Engineer: Which surface of the target does the binder cover?

Analyst: A mostly helical face of a hemerythrin-like domain-containing protein from Candidatus Pacearchaeota, where charged side chains surround a few leucines. The binder is a nanobody, numbered sequentially along its chain. All structures and outcomes here are computed from models of the interface, and none is measured.

Engineer: The target sequence is: MITSVEIIKKEHIQIERELVEIEIIIDENEVNYPNLIHVFKNLFNYWDSHEEKEELLLKSLGREGAVIEKMILQHKELRGRKKVIQDAINSGNELELKITLDTDARFFIDKVRKHIAQEEELFKSLW

The starting nanobody is: QVQLVESGGGLVQPGRSLRLSCAASGYTISTDPVAWYRQAPGKQRELVASINDLGGTDYADSVKGRFTISRDNGKNTVYLQMNSLKPEDTAVYYCNVPFDDYWGQGTQVTVSS

Each trial edits the parent sequence, the best design so far. The first makes D53→S and F99→S. In CDR2, D53 forms a salt bridge with target R81 but lies near the like-charged E77. In CDR3, F99 rests against target Q74, E77, L78 and K111, and its backbone hydrogen-bonds to Q118. Should binding rise or fall?

Analyst: Fall, most likely, and steeply. The model finds no reliable pose. Serine replaces neither the charge nor the large ring, and either loss could be responsible.

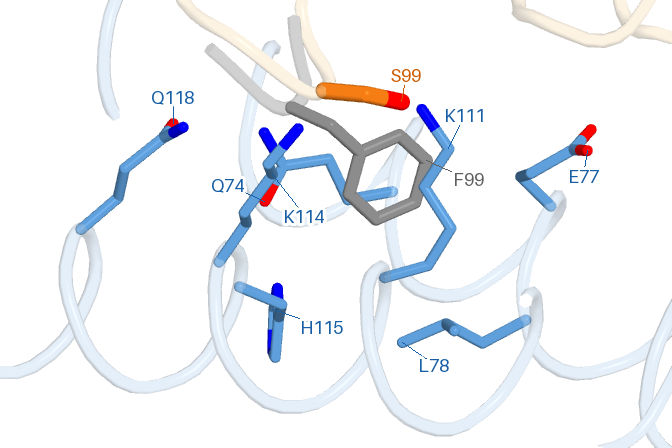
F99→S beside target Q74, E77, L78 and K111, with the old side chain gray, the new one orange and target residues blue. Dashes in these pictures mark polar contacts in a single prediction; the text follows the consensus of the predictions, so the two can differ.

Engineer: Next are D53→Y, at that same spot by target R81, and D100→E in CDR3, where the aspartate pairs with target K114. Is this variant worth pursuing?

Analyst: Yes, it is predicted to bind better and becomes the parent sequence. Y53 lies against target E77 and R81. E100 forms salt bridges with both K111 and K114, though it nears the target's acidic D110. Longer reach and relief of the repulsion at position 53 may both contribute.

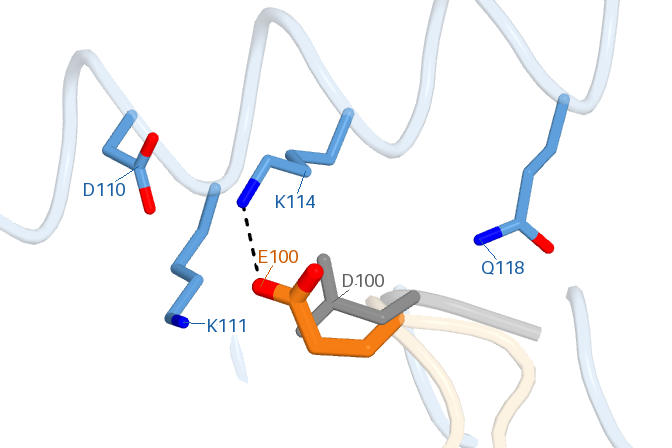
D100→E with target D110, K111 and K114.

Engineer: Now P98→F and F99→T. In CDR3, P98 touches target L73 and makes backbone hydrogen bonds to Q74 and Q118. F99 keeps its contacts and also meets target H115. Which way does binding move?

Analyst: Sharply downward in the prediction, with no dependable pose. A ring at 98 may crowd the helix, while threonine probably underfills the space at 99.

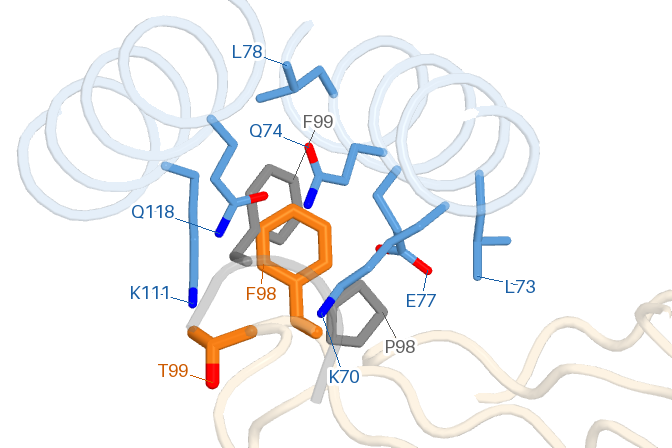
P98→F and F99→T with target L73, Q74, E77 and L78.

Engineer: Take F99→M, at the contact around target L78, with D101→Q, where the CDR3 aspartate pairs with target K70. True or false: recognition would suffer.

Analyst: True, and badly, according to the model, which cannot place the binder with confidence. Methionine is hydrophobic but lacks a flat, rigid face, and glutamine gives up the charge. Either could matter.

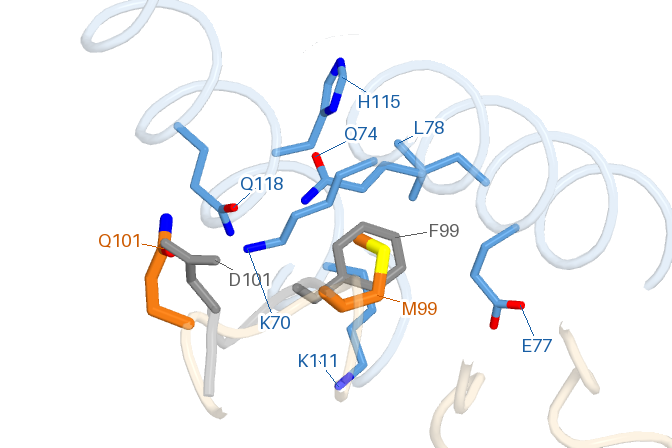
F99→M and D101→Q with target K70, Q74, L78 and K111.

Engineer: Consider Y27→F and D101→I. In CDR1, Y27 only grazes target K111, while D101 has its salt bridge to K70. Do these help or harm?

Analyst: They harm predicted binding. F27 has no lasting contact, and I101 leans on target Q118. The binder's E100 gains a backbone hydrogen bond to K70, but its Y37 and P98 lose bonds to K70 and Q118 respectively. The lost charge pair is a plausible cost, though it is not isolated.

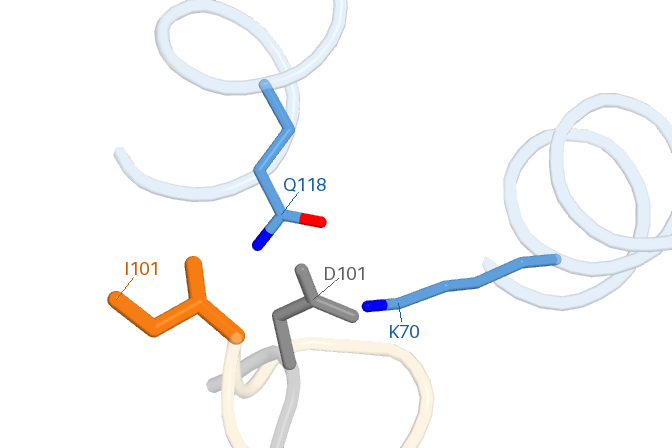
D101→I with target K70 and Q118.

Engineer: Then Y53→H and F99→P. The tyrosine covers target E77 and R81, and the phenylalanine sits against Q74, L78 and their neighbors. Would you expect stronger or weaker binding?

Analyst: Much weaker, most likely, and no convincing pose emerges. Proline removes the aromatic ring and constrains a backbone that hydrogen-bonds to target Q118. The histidine's share is unknown.

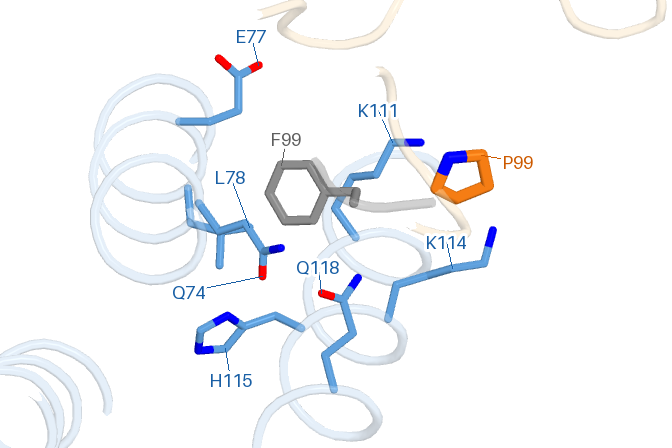
F99→P, laid onto the earlier design's pose, with target Q74, L78 and Q118.

Engineer: How about D32→N and F99→L? In CDR1, D32 forms a salt bridge with target K111, which F99 also touches. Is that worth following up?

Analyst: No, it is predicted to bind far worse, without a settled pose. Asparagine neutralizes one partner of that lysine and leucine shrinks another, so the two losses may compound.

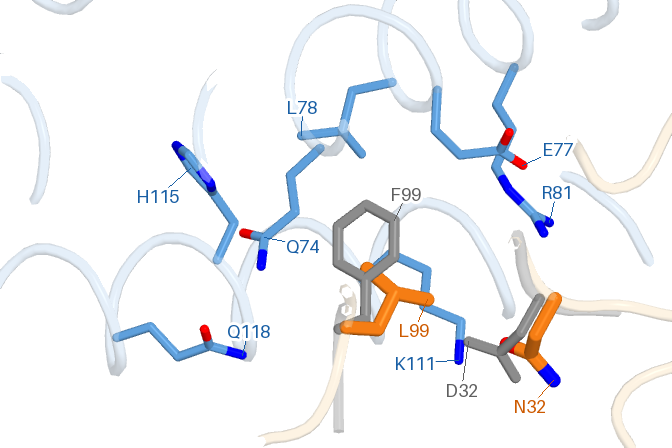
D32→N and F99→L, laid onto the earlier design's pose, with target L78, R81 and K111.

Engineer: Next come Y53→D and E100→N. Y53 lies on target E77 and R81, and E100 bridges K111 and K114. In what direction does binding go?

Analyst: Downward, as modelled. D53 regains its salt bridge to target R81, along with its closeness to E77. N100 still touches K114 but loses both salt bridges. A neutral amide probably suits these lysines less well, though both edits could contribute.

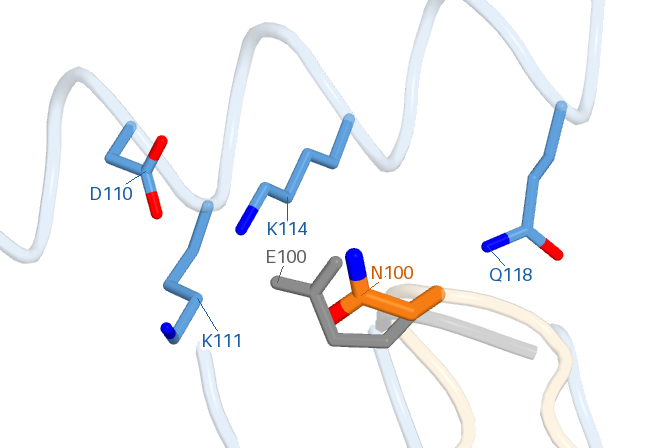
E100→N with target D110, K111 and K114.

Engineer: Now Y53→F, at the E77 and R81 contact on the target, and P98→V, where proline meets target L73 and bonds to Q74 and Q118. Is it true that these would impair recognition?

Analyst: Not true; predicted recognition improves, and this becomes the parent sequence. F53 shifts onto target G80, R81 and V84. V98 touches both L73 and Q74 and keeps the backbone bond to Q74. The binder's E100 gains a backbone bond to K70, while its T31 and Y37 each lose a hydrogen bond. Better nonpolar fit at either edited position may explain the gain.

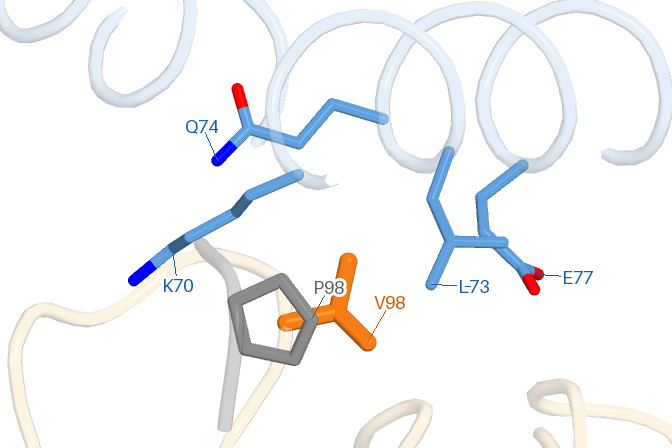
P98→V with target K70, L73, Q74 and E77.

Engineer: Take S50→H and E100→G. In CDR2, S50 touches target L73. E100 pairs with target K114, and its backbone bonds to K70. Help or harm?

Analyst: Severe harm, by the prediction. H50 stays on target L73 and adds a hydrogen bond to E77, but G100 keeps only the backbone bond. Losing K114 and loosening the loop may outweigh that addition, or histidine may itself fit poorly.

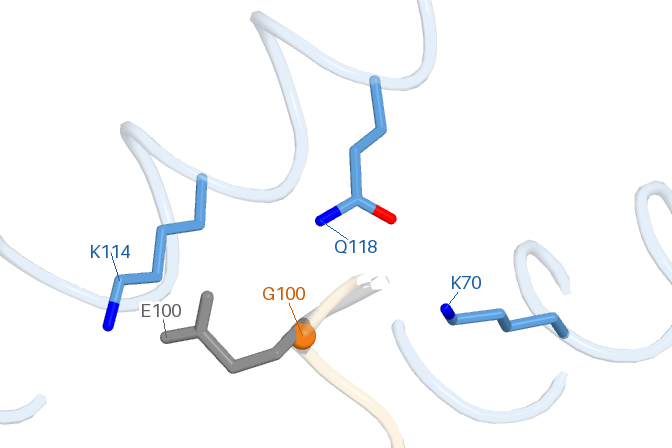
E100→G with target K70, K114 and Q118.

Engineer: What of A35→K and S50→V? A35 in CDR1 just brushes target L73, the residue S50 rests on. Do they raise or lower binding?

Analyst: They most likely lower it greatly, and the model offers no trustworthy pose. A long, charged lysine seems ill suited beside a leucine, and the branched valine may add crowding.

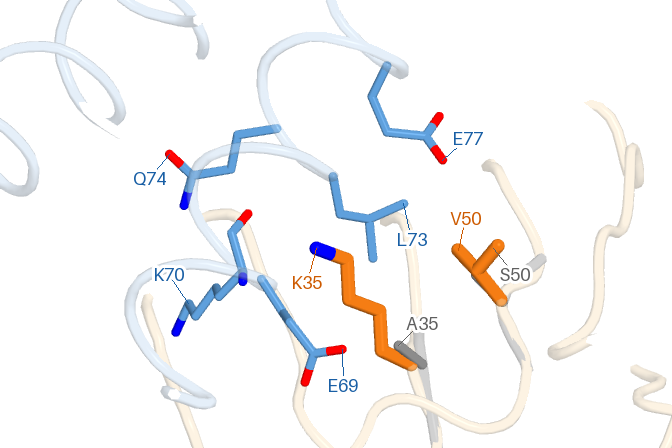
A35→K and S50→V, laid onto the earlier design's pose, with target K70, L73 and E77.

Engineer: Then V98→Q and F99→I. Between them, the old residues cover target L73, Q74, E77, L78, K111 and H115. Is the variant worth pursuing?

Analyst: No, computed binding is far worse, and the pose is uncertain. Glutamine brings a polar group to the leucine contact, and isoleucine probably cannot cover what the ring does.

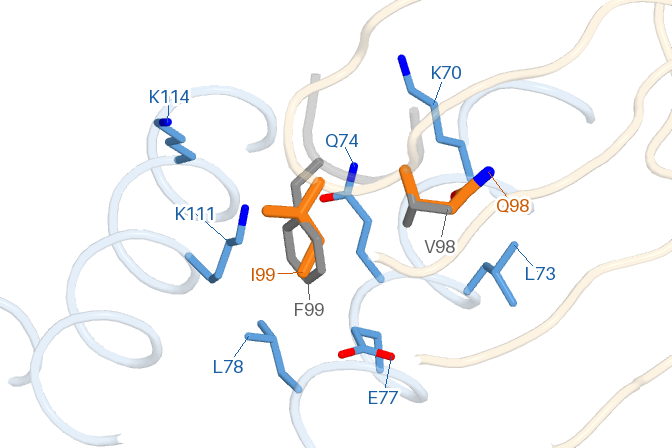
V98→Q and F99→I with target L73, Q74, L78 and K111.

Engineer: Now Y27→F with V98→I. Y27 skims target K111, and V98 sits on L73 and Q74. Where does binding move?

Analyst: Downward, in the model. F27 has no stable contact, I98 keeps the same partners as valine, and the binder's T31 gains a backbone bond to target R81. The contacts do not explain the decline.

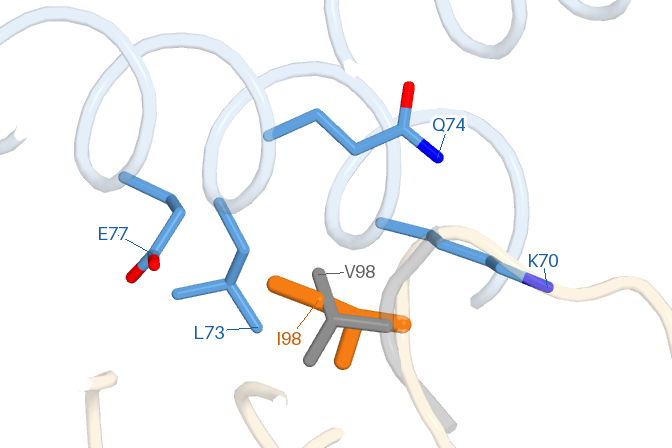
V98→I with target K70, L73 and Q74.

Engineer: Consider Y27→G, at that faint contact with target K111, and F53→D, where the ring lies on target G80, R81 and V84. True or false: recognition would be impaired.

Analyst: False; it is predicted to improve, and this becomes the parent sequence. G27 makes no sustained contact, and D53 forms a salt bridge with target R81. The binder's N52 gains packing and a hydrogen bond with E77, and its N96 bonds to K70. These polar contacts may repay the lost ring, or glycine may let CDR1 settle differently. Aspartate at 53 also appears in the weaker variant with N100, so it guarantees nothing alone.

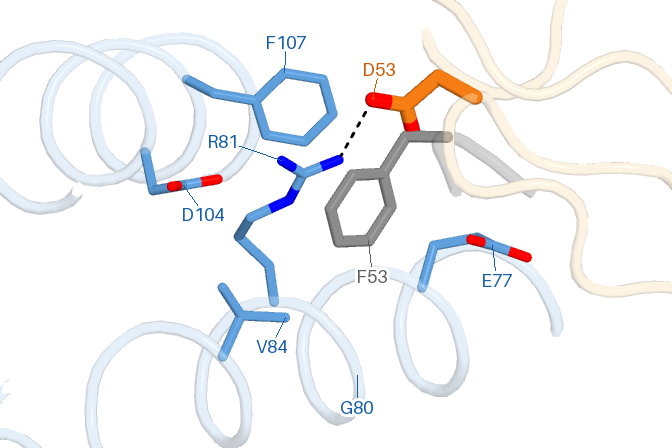
F53→D with target E77, G80, R81 and V84.

Engineer: Next are L54→I and F99→L. In CDR2, L54 leans on target R81, while F99 meets Q74, E77, L78 and K111 and bonds to Q118. Do they help or harm?

Analyst: They harm modelled binding greatly. I54 loses its hold on target R81. L99 touches the same four residues but drops the Q118 bond, and the binder's N52 lets go of E77. New contacts from its T31, Q44 and V98 do not compensate. Touching the same residues probably does not mean fitting them equally well.

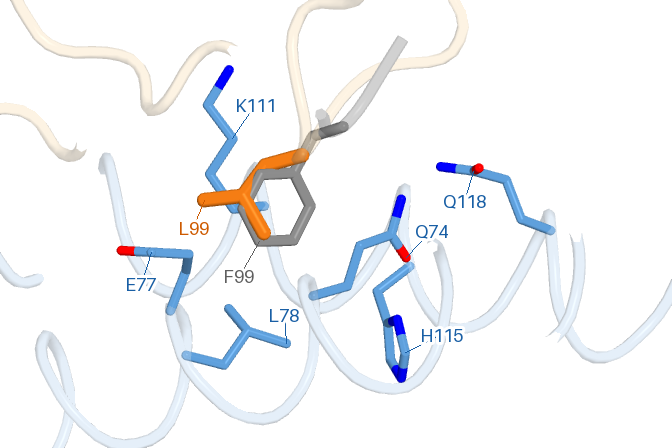
F99→L with target Q74, E77, L78, K111 and Q118.

Engineer: Take A35→L and L54→H. The alanine hardly reaches target L73, and the leucine rests on R81. Should binding rise or fall?

Analyst: Fall a long way, most likely. L35 now presses on target L73, but the binder's S50 loses that contact, and its framework residues R45 and L47 lose backbone bonds to target A66 and E69. H54 has no persistent partner. The added bulk at 35 may wedge the framework away, although the loss at 54 could also count.

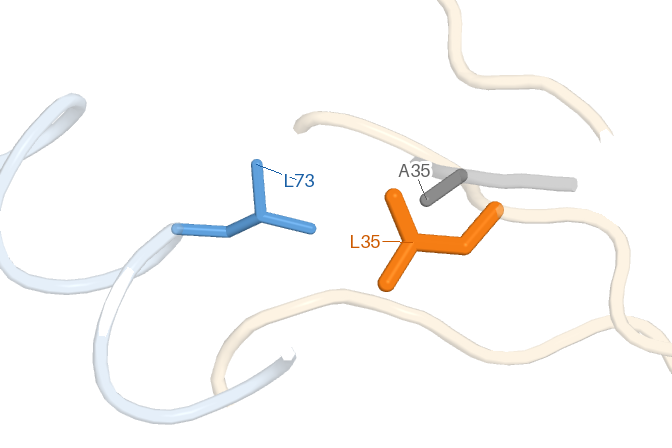
A35→L with target L73.

Engineer: How about T31→Y and V98→M? In CDR1, T31 grazes target F107, and V98 covers L73 and Q74. Is this one worth keeping?

Analyst: No, it is expected to bind worse. Y31 still only grazes target F107. M98 extends to E77, but the binder's R45 loses its backbone bond to A66 and its L47 no longer packs against E69. The longer side chain may tilt the binder.

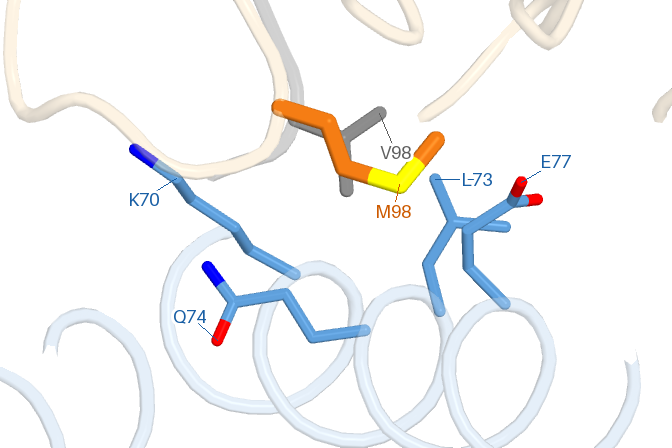
V98→M with target L73, Q74 and E77.

Engineer: Now E100→Y and D101→A. E100 pairs with target K114 and bonds through its backbone to K70, which D101 now only brushes. Which way does binding go?

Analyst: Far downward, in the prediction. Y100 keeps the backbone bond and touches target K114, but the salt bridge is gone. A101 meets Q118, and the binder's N52 loses E77. Removing two acids beside a lysine-rich patch is the likely cost.

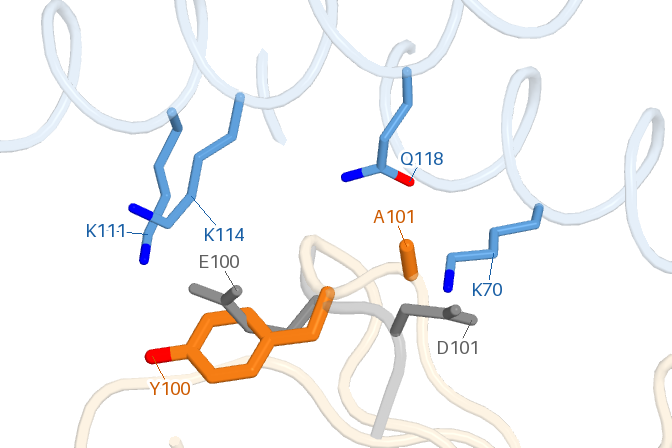
E100→Y and D101→A with target K70, K111, K114 and Q118.

Engineer: Which design comes out best overall?

Analyst: The one carrying Y27→G, P98→V and D100→E, with position 53 back at aspartate. It is predicted to bind far better than the start, with a confidently modelled interface. Its sequence is: QVQLVESGGGLVQPGRSLRLSCAASGGTISTDPVAWYRQAPGKQRELVASINDLGGTDYADSVKGRFTISRDNGKNTVYLQMNSLKPEDTAVYYCNVVFEDYWGQGTQVTVSS

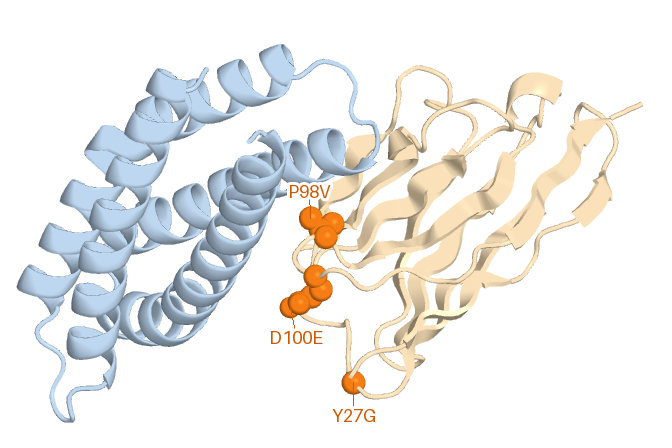
The whole final complex, with the target pale blue, the binder pale orange and side chains that differ from the start as orange spheres.

Engineer: What does this target want from a binder?

Analyst: The predictions favor a CDR3 with phenylalanine at 99, set against target Q74, E77, L78 and K111. Every variant replacing it fares far worse, though each carries a second edit. Beside it they favor a compact valine at 98, on target L73 and Q74, and glutamate at 100, facing K114.

Around that center, they favor acids opposite the target's basic residues: D32 with K111, D53 with R81 and D58 with K76. Position 53 also accepts an aromatic ring, and 27 needs no side chain. The best design keeps the binder's N52 on target E77, L54 on R81, and framework residues Y37, Q44, R45 and L47 along target G65, A66 and E69.

With the caveat that all edits come in pairs, the predictions argue against replacing F99, removing the acids at 100 and 101, or adding bulk at 35, 50 or 98, where the binder already sits close to target L73.